Shaping a nanobody against a bacterial thioesterase-like protein

The surface covered by the nanobody was a patch of loops and strands, with a small contribution from a helix, on a bacterial fluoroacetyl-CoA-specific thioesterase-like domain-containing protein. All structures and binding changes described here came from computer predictions for each variant, not from measurements.

Target sequence: MLNTPKIQVNSSLTIQRKVTEEDTALNYGSGKLEKLFATPKLVALMIEVSVKLIDDKLPEGFITVGKMAEVVHEKPTILGQTVSIKVEVKRFDGNKILLDMVAFDEVGIIGRGTHERIIVNKKALLERANKRAEKLANKDF

Starting nanobody (VHH) sequence: EVQLVESGGGLVQAGGSLRLSCVASGITVSTAFLAWYRQPPGNERDWVATIIDDSTGYADSVKGRFTVSRDNAKNTLYLQMNSLEPEDTATYYCWDYQNGIWGQGTLVTVSS

The two are predicted to dock like this:
């Protein structure tokens, strides 16, 4: 019997990643901290893990989109260390999923956050976005 | 305890229509993430249609012929099946993504 994917409160996923030069503050933000893991990349990885936890469980044509992310980057991590990103489903209510996120390096916790994602039909979302763009084309009567 | 009970299956001629029902208890259909799946004889269960909030989605094989909907007062999910084809013959199941619960299924047989 084929198992159908389940989105359950308290399910989690942890993914590890080695910090490379592309992940450092040289490529994000100020451009002056070339050896330190950048806050925007921490947020991006947290969102990536959130998507991996959820979107493979959705039926064809459905995805999640990010609505909110709140992240505190508490500790610096130097280039070459491994970071671990853990994301957990905290609440599943209608089309809304609230996730808790924690990041570790090889020393300990480096950041925490919450993230809200919305389940949407991909085609319908793209149609709405295109309709917004069409309003710009119609402004020059 | 979450339960899903399908009904409305039966024998129908090709080109005909049928409406399936899935009555839920232990969950609120208006806020649930629910789907219809079907299992043709000797095959795996295939996704048919999904509803969450105001969004619906359909497998390519049923688009334009099948409509998923719900009646929140009756706590019931529906599948309206039109222009039925012999290839639609299957046991149809209701699925709750959040709780991982199947119904018992209802058999639909489409004769040529």
């Amino acid at each position: 019997m084929l198992n159908t994917p389940k989105i359950q409160v308290n399910s989690s996923l942890t993914i590890q990643r080695k910090v490379t030069e592309e992940d450092t503050a040289l490529n994000y933000g100020s451009g002056k901290l070339e050896k330190l893991f950048a806050t925007p990349k921490l947020v991006a990885l947290m969102i990536e893990v959130s998507v991996k936890l959820i979107d493979d469980k959705l039926p064809e044509g459905f995805i999640t989109v990010g609505k909110m992310a709140e992240v505190v980057h508490e500790k610096p991590t130097i280039l070459g260390q491994t970071v671990s990103i853990k994301v957990e489903v905290k609440r599943f209510d209608g089309n809304k999923i609230l996730l808790d996120m924690v990041a570790f390096d090889e020393v300990g916790i480096i950041g925490r956050g919450t993230h809200e994602r919305i389940i949407v039909n991909k085609k319908a979302l793209l149609e709405r976005a295109n309709k917004r763009a069409e309003k710009l084309a119609n402004k020059d009567f | 305890e979450v339960q899903l009970v399908e009904s409305g299956g039966g024998l129908v001629q090709a080109g005909g229509s049928l409406r399936l029902s899935c009555v839920a208890s232990g969950i609120t259909v208006s806020t649930a993430f629910l789907a219809w799946y079907r299992q043709p004889p000797g095959n795996e269960r295939d996704w048919v249609a999904t509803i969450i909030d105001d969004s619906t989605g359909y497998a390519d094989s049923v688009k334009g012929r099948f409509t998923v909907s719900r009646d929140n007062a009756k706590n019931t999910l529906y599948l309206q099946m039109n222009s039925l084809e012999p290839e639609d013959t299957a046991t149809y199941y209701c699925w709750d993504y959040q709780n991982g619960i199947w119904g018992q299924g209802t058999l639909v047989t489409v004769s040529s």

Residues were numbered sequentially along each chain, not by an antibody scheme. On the target, the patch took in the N-terminal loop around P5 and K6, the loop from L58 to E60, the loop at G94 and N95, and strand residues including F62, F92 and I119. The starting nanobody could not be placed reliably on the target. In each round, a script made substitutions in the running best, and the variant was compared with it.

The first round tested Q98→N in the binder's CDR3, which, according to the prediction, made the binder far better at holding the target. The nanobody now took up a defined position, with its N98 resting against target G94 and hydrogen bonding to that residue's backbone. Asparagine carries the same amide as glutamine on a side chain one carbon shorter, a reach that may have suited the exposed backbone of a glycine. This variant became the running best.

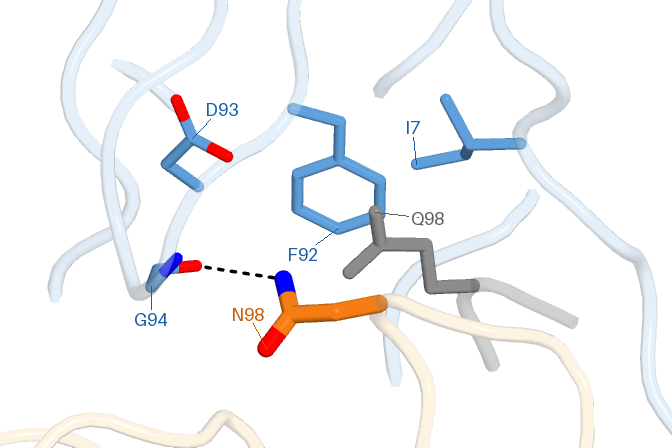
Q98→N is shown near target I7, F92, D93 and G94, with the old side chain in gray, the new one in orange and the target's residues in blue. Dashes in these pictures mark polar contacts in a single prediction; a bond that most other predictions lack is treated as absent in the text.

Scoring Y97→E, next door in CDR3, suggested far poorer binding to the target. Binder Y97 had lain against target P59 and F92, and with glutamate there the complex lost its defined arrangement. Proline and phenylalanine offer nonpolar rings, so a charged carboxylate was probably a poor replacement for an aromatic partner. The tyrosine stayed.

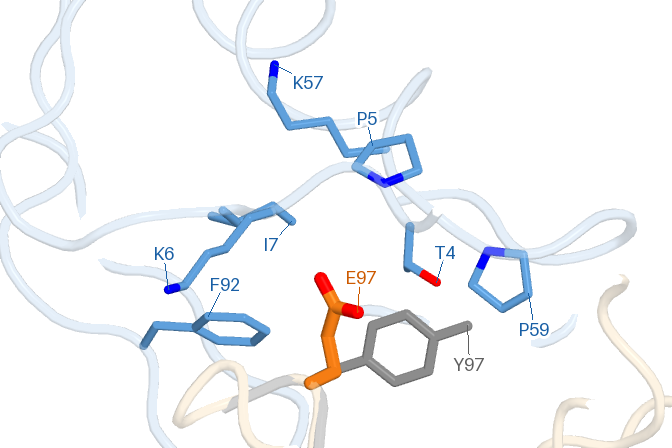
Y97→E is overlaid on the earlier design's pose, near target residues including P5, K57, P59 and F92.

When I52→V + N99→A was introduced into the running best, predicted binding was left essentially unchanged. In CDR2, binder I52 had touched target F62, G94 and N95, and the smaller valine kept F62 and N95 while losing G94. Position 99 in CDR3 made no consistent contact as either asparagine or alanine. Such modest trimming seemed to be tolerated, but the pair was not carried forward.

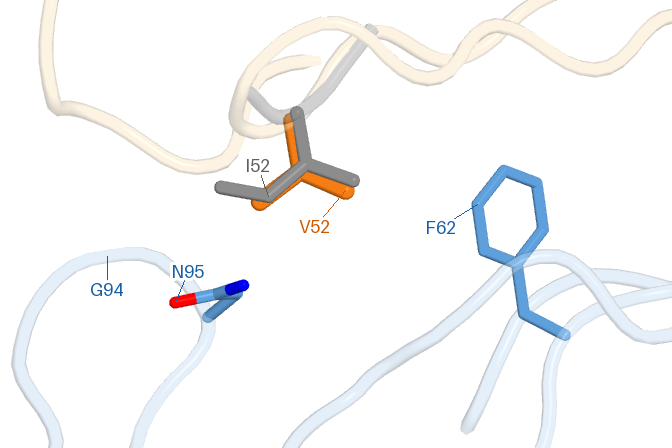
I52→V is shown beside target F62, G94 and N95.

The next round combined T50→M + N98→L, which the prediction found far worse at holding the target. In the running best, T50 of CDR2 sat against target P59 and F62, while N98 bonded to the backbone of target G94. The variant could not be placed with confidence. A leucine side chain cannot form that hydrogen bond, and methionine may have crowded the threonine's space, so either could have been responsible. Neither was kept.

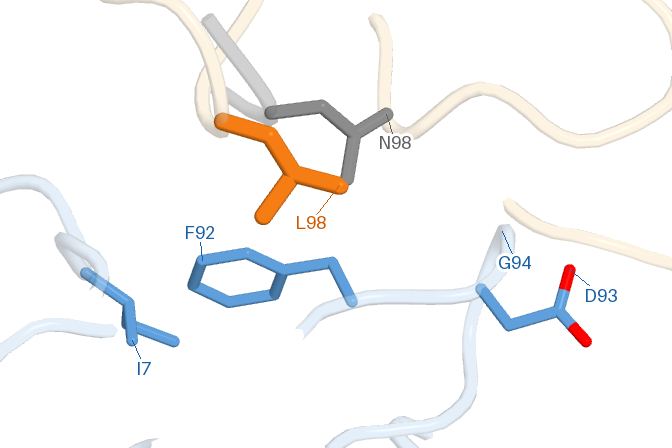
N98→L is shown with target I7, F92, D93 and G94.

Scoring D53→Y + G100→S suggested better binding to the target. In CDR2, binder D53 had only grazed target N95, whereas tyrosine settled against it. In CDR3, serine likewise turned a marginal contact with target K6 into a fuller one. Binder I52 lost its contact with target F62, but the added packing at two separate places apparently outweighed this. The shares of the two substitutions could not be separated, and both entered the running best.

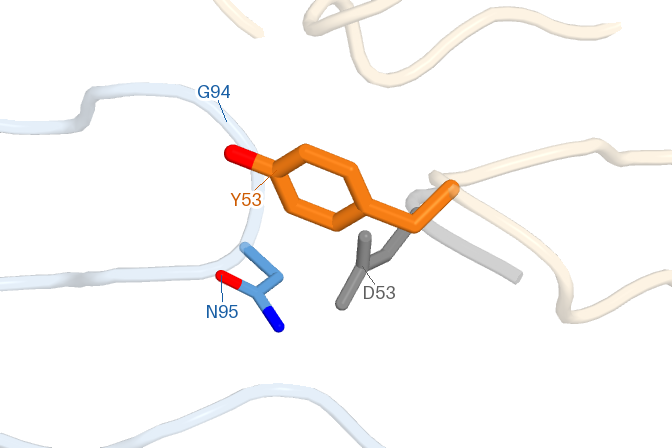
D53→Y is shown next to target G94 and N95.

With Y97→M introduced into this running best, modelled binding was greatly weakened. Methionine still touched target P59 and F92, just as tyrosine had. Nearby, binder F33 lost its contact with target F92 and binder N98 gained one. These shifts did not readily explain so large a drop, although a flexible chain may have supported the site less well than a flat, rigid ring. Y97 was retained.

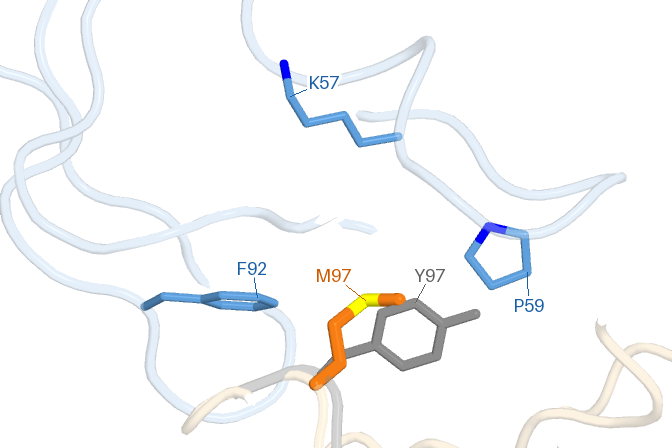
Y97→M is shown with target K57, P59 and F92.

According to the prediction, F33→N + T50→V made the binder much worse at holding the target. Binder F33, in CDR1, had lain against a nonpolar cluster of target L58, P59, F92 and I119, with binder T50 against target P59 and F62. No dependable arrangement emerged for the variant. A small polar amide was plausibly a poor match for that cluster, though valine also removed threonine's hydroxyl, so the cause remained open. The running best stood.

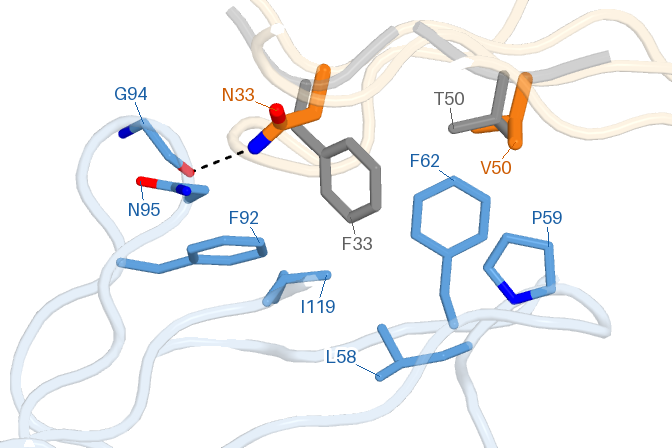
F33→N + T50→V is shown among target residues including L58, P59, F62, F92 and I119.

Scoring F33→M + I52→L pointed to better binding. Binder M33 kept target P59 and I119 but gave up L58 and F92. Binder L52 kept target N95 and exchanged G94 for I119, while binder N98 gained a contact with target F92. Both new side chains were still hydrophobic and both now met target I119, which suggested that their combined fit mattered more than the breadth of the old phenylalanine's contacts. The pair was carried forward together.

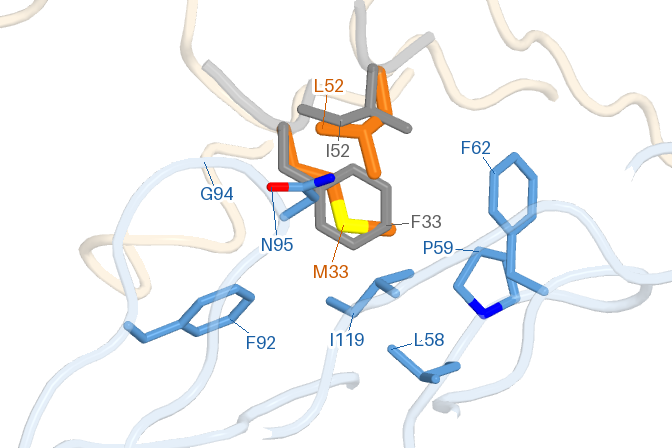
F33→M + I52→L is shown among target residues including L58, P59, F92, N95 and I119.

When Y53→G + N98→Q was introduced, computed binding fell sharply. Glycine gave up the packing of binder Y53 against target N95. Binder Q98, however, kept the contact with target F92 and the hydrogen bond to the G94 backbone, and even added a bond to the F92 backbone. Binder M33 also gained target F62. Extra contacts were therefore no guarantee of a better prediction. The missing ring may have been the cause, or the longer amide, which had also fared poorly in the starting design. Y53 and N98 stayed.

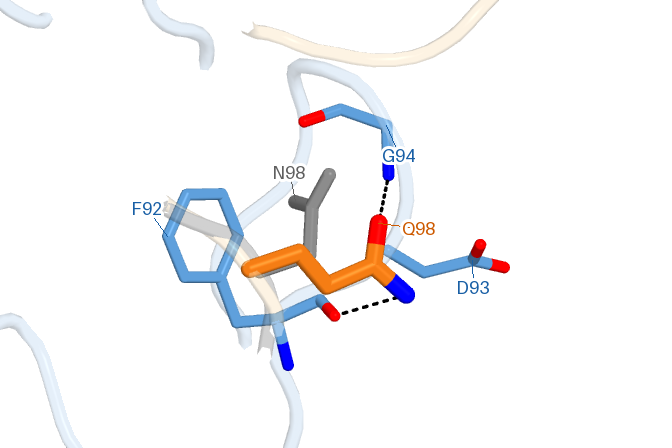
N98→Q is shown beside target F92, D93 and G94.

The following round tried T31→I + T50→D, predicted to make the binder far worse at holding the target. Binder T31, in CDR1, had only brushed target G94, while binder T50 had rested on target P59 and F62. The variant had no reliable position on the target. Burying an aspartate against those nonpolar rings would be expected to be costly, although the isoleucine might also have contributed. Both substitutions were discarded.

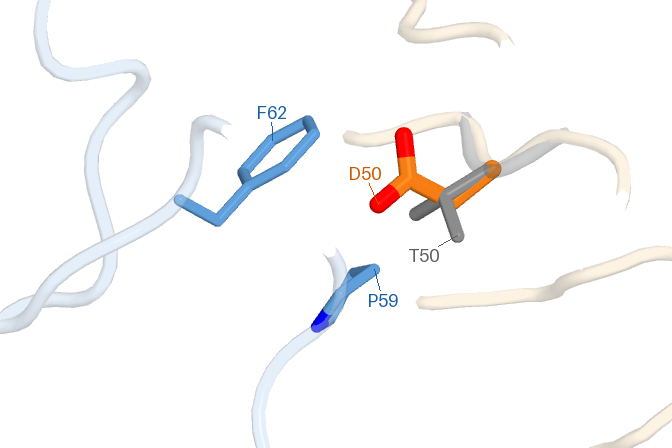
T50→D is overlaid on the earlier design's pose, beside target P59 and F62.

Scoring W95→K + Y97→L, both in CDR3, suggested much poorer binding. Binder W95 had covered target P5 and K6, and binder Y97 had met target P59 and F92. Without the two aromatic side chains, the model found no convincing complex. Lysine may have brought an unwelcome positive charge toward target K6, and leucine, though hydrophobic, lacked tyrosine's flat face. The running best was unchanged.

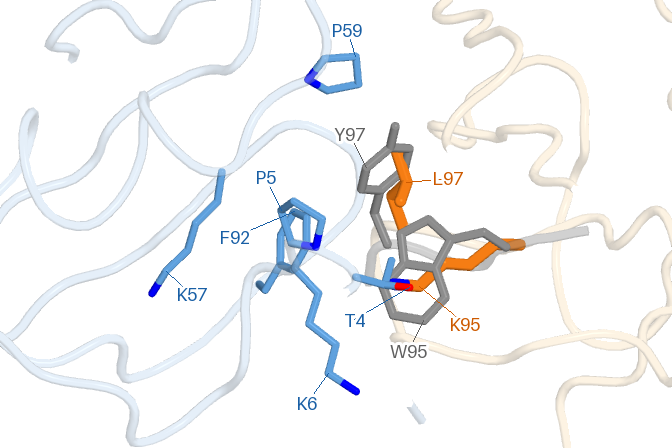
W95→K + Y97→L is shown near target residues including P5, K6, P59 and F92.

When Y97→R was introduced on its own, predicted binding was greatly weakened. The tyrosine's packing against target P59 and F92 gave way to an uncertain placement of the whole nanobody. Acidic, basic and flexible nonpolar replacements had now each fared badly as single substitutions, which implied that the site favored something particular to tyrosine, most likely its ring. Arginine was not adopted.

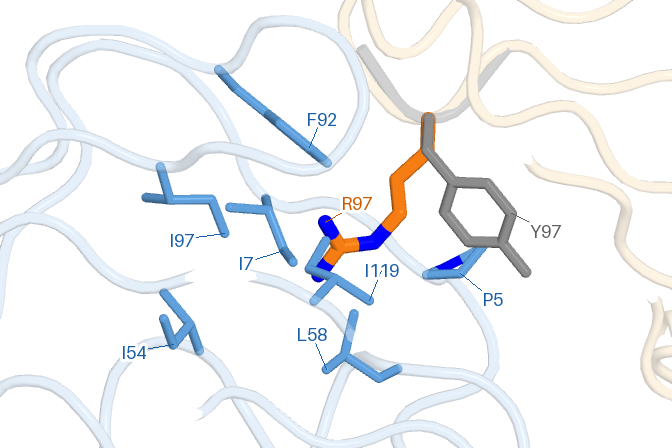
Y97→R is overlaid on the earlier design's pose, near target residues including P5, I7, L58 and F92.

According to the prediction, G57→Q in CDR2 made the binder worse at holding the target. The glycine had made only glancing contact with target F62. Glutamine lay against both G61 and F62 of the target, and binder L52 gained a contact with F62 as well. The contacts did not account for the decline, though glycine may have allowed a backbone shape that glutamine adopted less easily. G57 was kept.

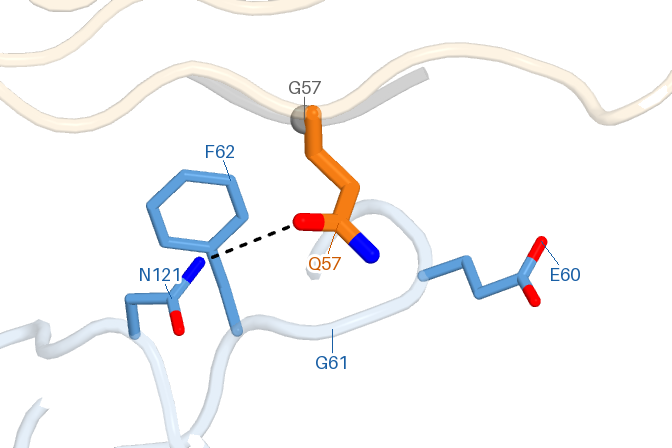
G57→Q is shown with target E60, G61, F62 and N121.

Scoring T31→I + L52→F indicated far poorer binding to the target. Binder L52 had fitted against target N95 and I119, with binder T31 just within reach of target G94, and the variant could not be positioned reliably. Isoleucine, valine and leucine had all been accommodated at position 52, so a phenyl ring may have been too bulky. Yet T31→I had also been part of an earlier unfavorable pair and could not be cleared. Neither substitution was retained.

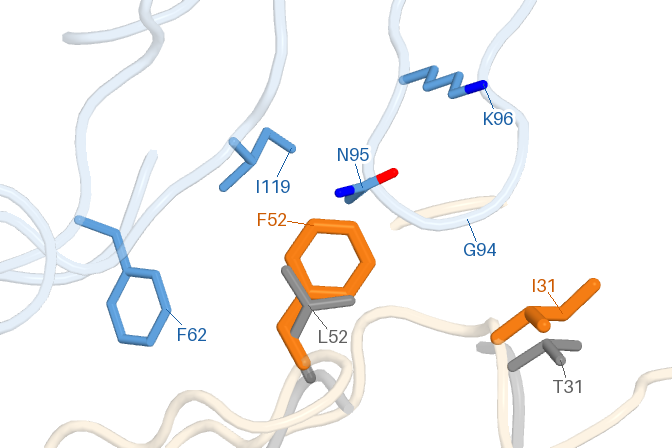
T31→I + L52→F is shown near target F62, G94, N95, K96 and I119.

When L52→F + S55→T was introduced into CDR2 of the running best, binding was predicted to be much weaker. Binder L52 had met target N95 and I119, and binder S55 had lain against target F62, but no trustworthy arrangement remained after the change. A second large drop involving phenylalanine strengthened the suspicion of crowding at position 52, although threonine's extra methyl group could also have interfered. The pair was set aside.

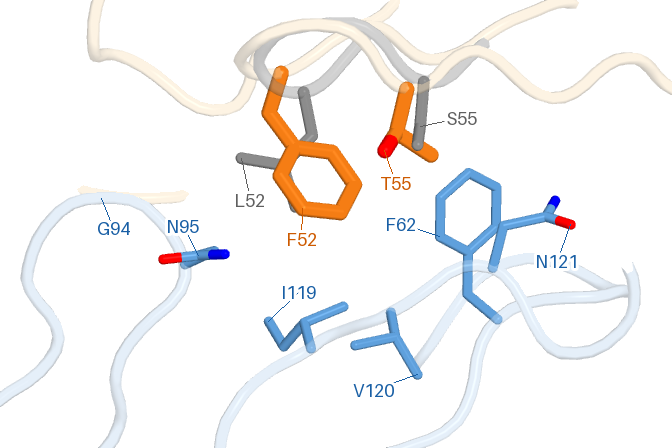
L52→F + S55→T is shown near target residues including F62, N95, I119 and N121.

The best design overall carried F33→M + I52→L + D53→Y + Q98→N + G100→S. It was predicted to bind far better than the starting nanobody, although confidence in its modelled interface was only moderate.

Final nanobody sequence: EVQLVESGGGLVQAGGSLRLSCVASGITVSTAMLAWYRQPPGNERDWVATILYDSTGYADSVKGRFTVSRDNAKNTLYLQMNSLEPEDTATYYCWDYNNSIWGQGTLVTVSS

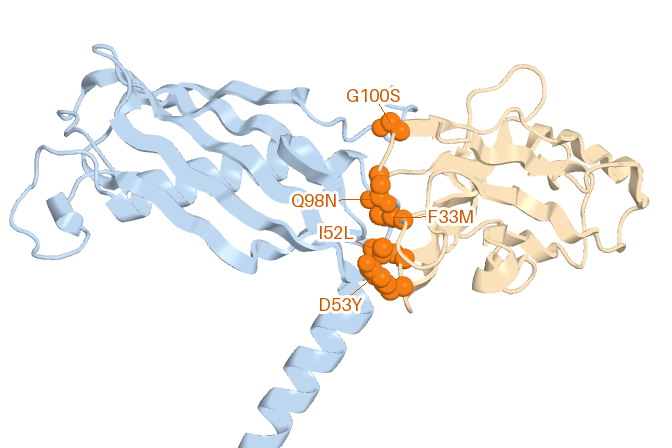
The whole final complex is shown with the target in pale blue, the binder in pale orange and the side chains that differ from the start as orange spheres.

Taken together, the predictions favored a binder that covered the target's prolines and nonpolar strand residues with closely fitting side chains. The clearest preferences, each isolated by single substitutions, lay in CDR3: tyrosine at 97 against target P59 and F92, and the short amide of asparagine at 98, bonded to the backbone of target G94. Paired substitutions supported medium-sized hydrophobic residues, M33 and L52, around target I119, and also Y53 against target N95 together with S100 against target K6.

The binder's W95 and its framework residues Y37 and W102 gathered aromatic rings around target P5, while framework W47 lay against target P59 and E60. Small binder residues, T50 and S55, met target F62. Binder D60 sat near the like charge of target E60, a possible liability, but no framework position was tested.

The predictions argued most directly against replacing binder Y97, lengthening N98 to glutamine or putting glutamine in place of G57. With less certainty, because the substitutions came in pairs, they also disfavored replacing T50, putting a polar or charged residue at 33 or 95, placing a bulky ring at 52 and stripping the side chain from 53.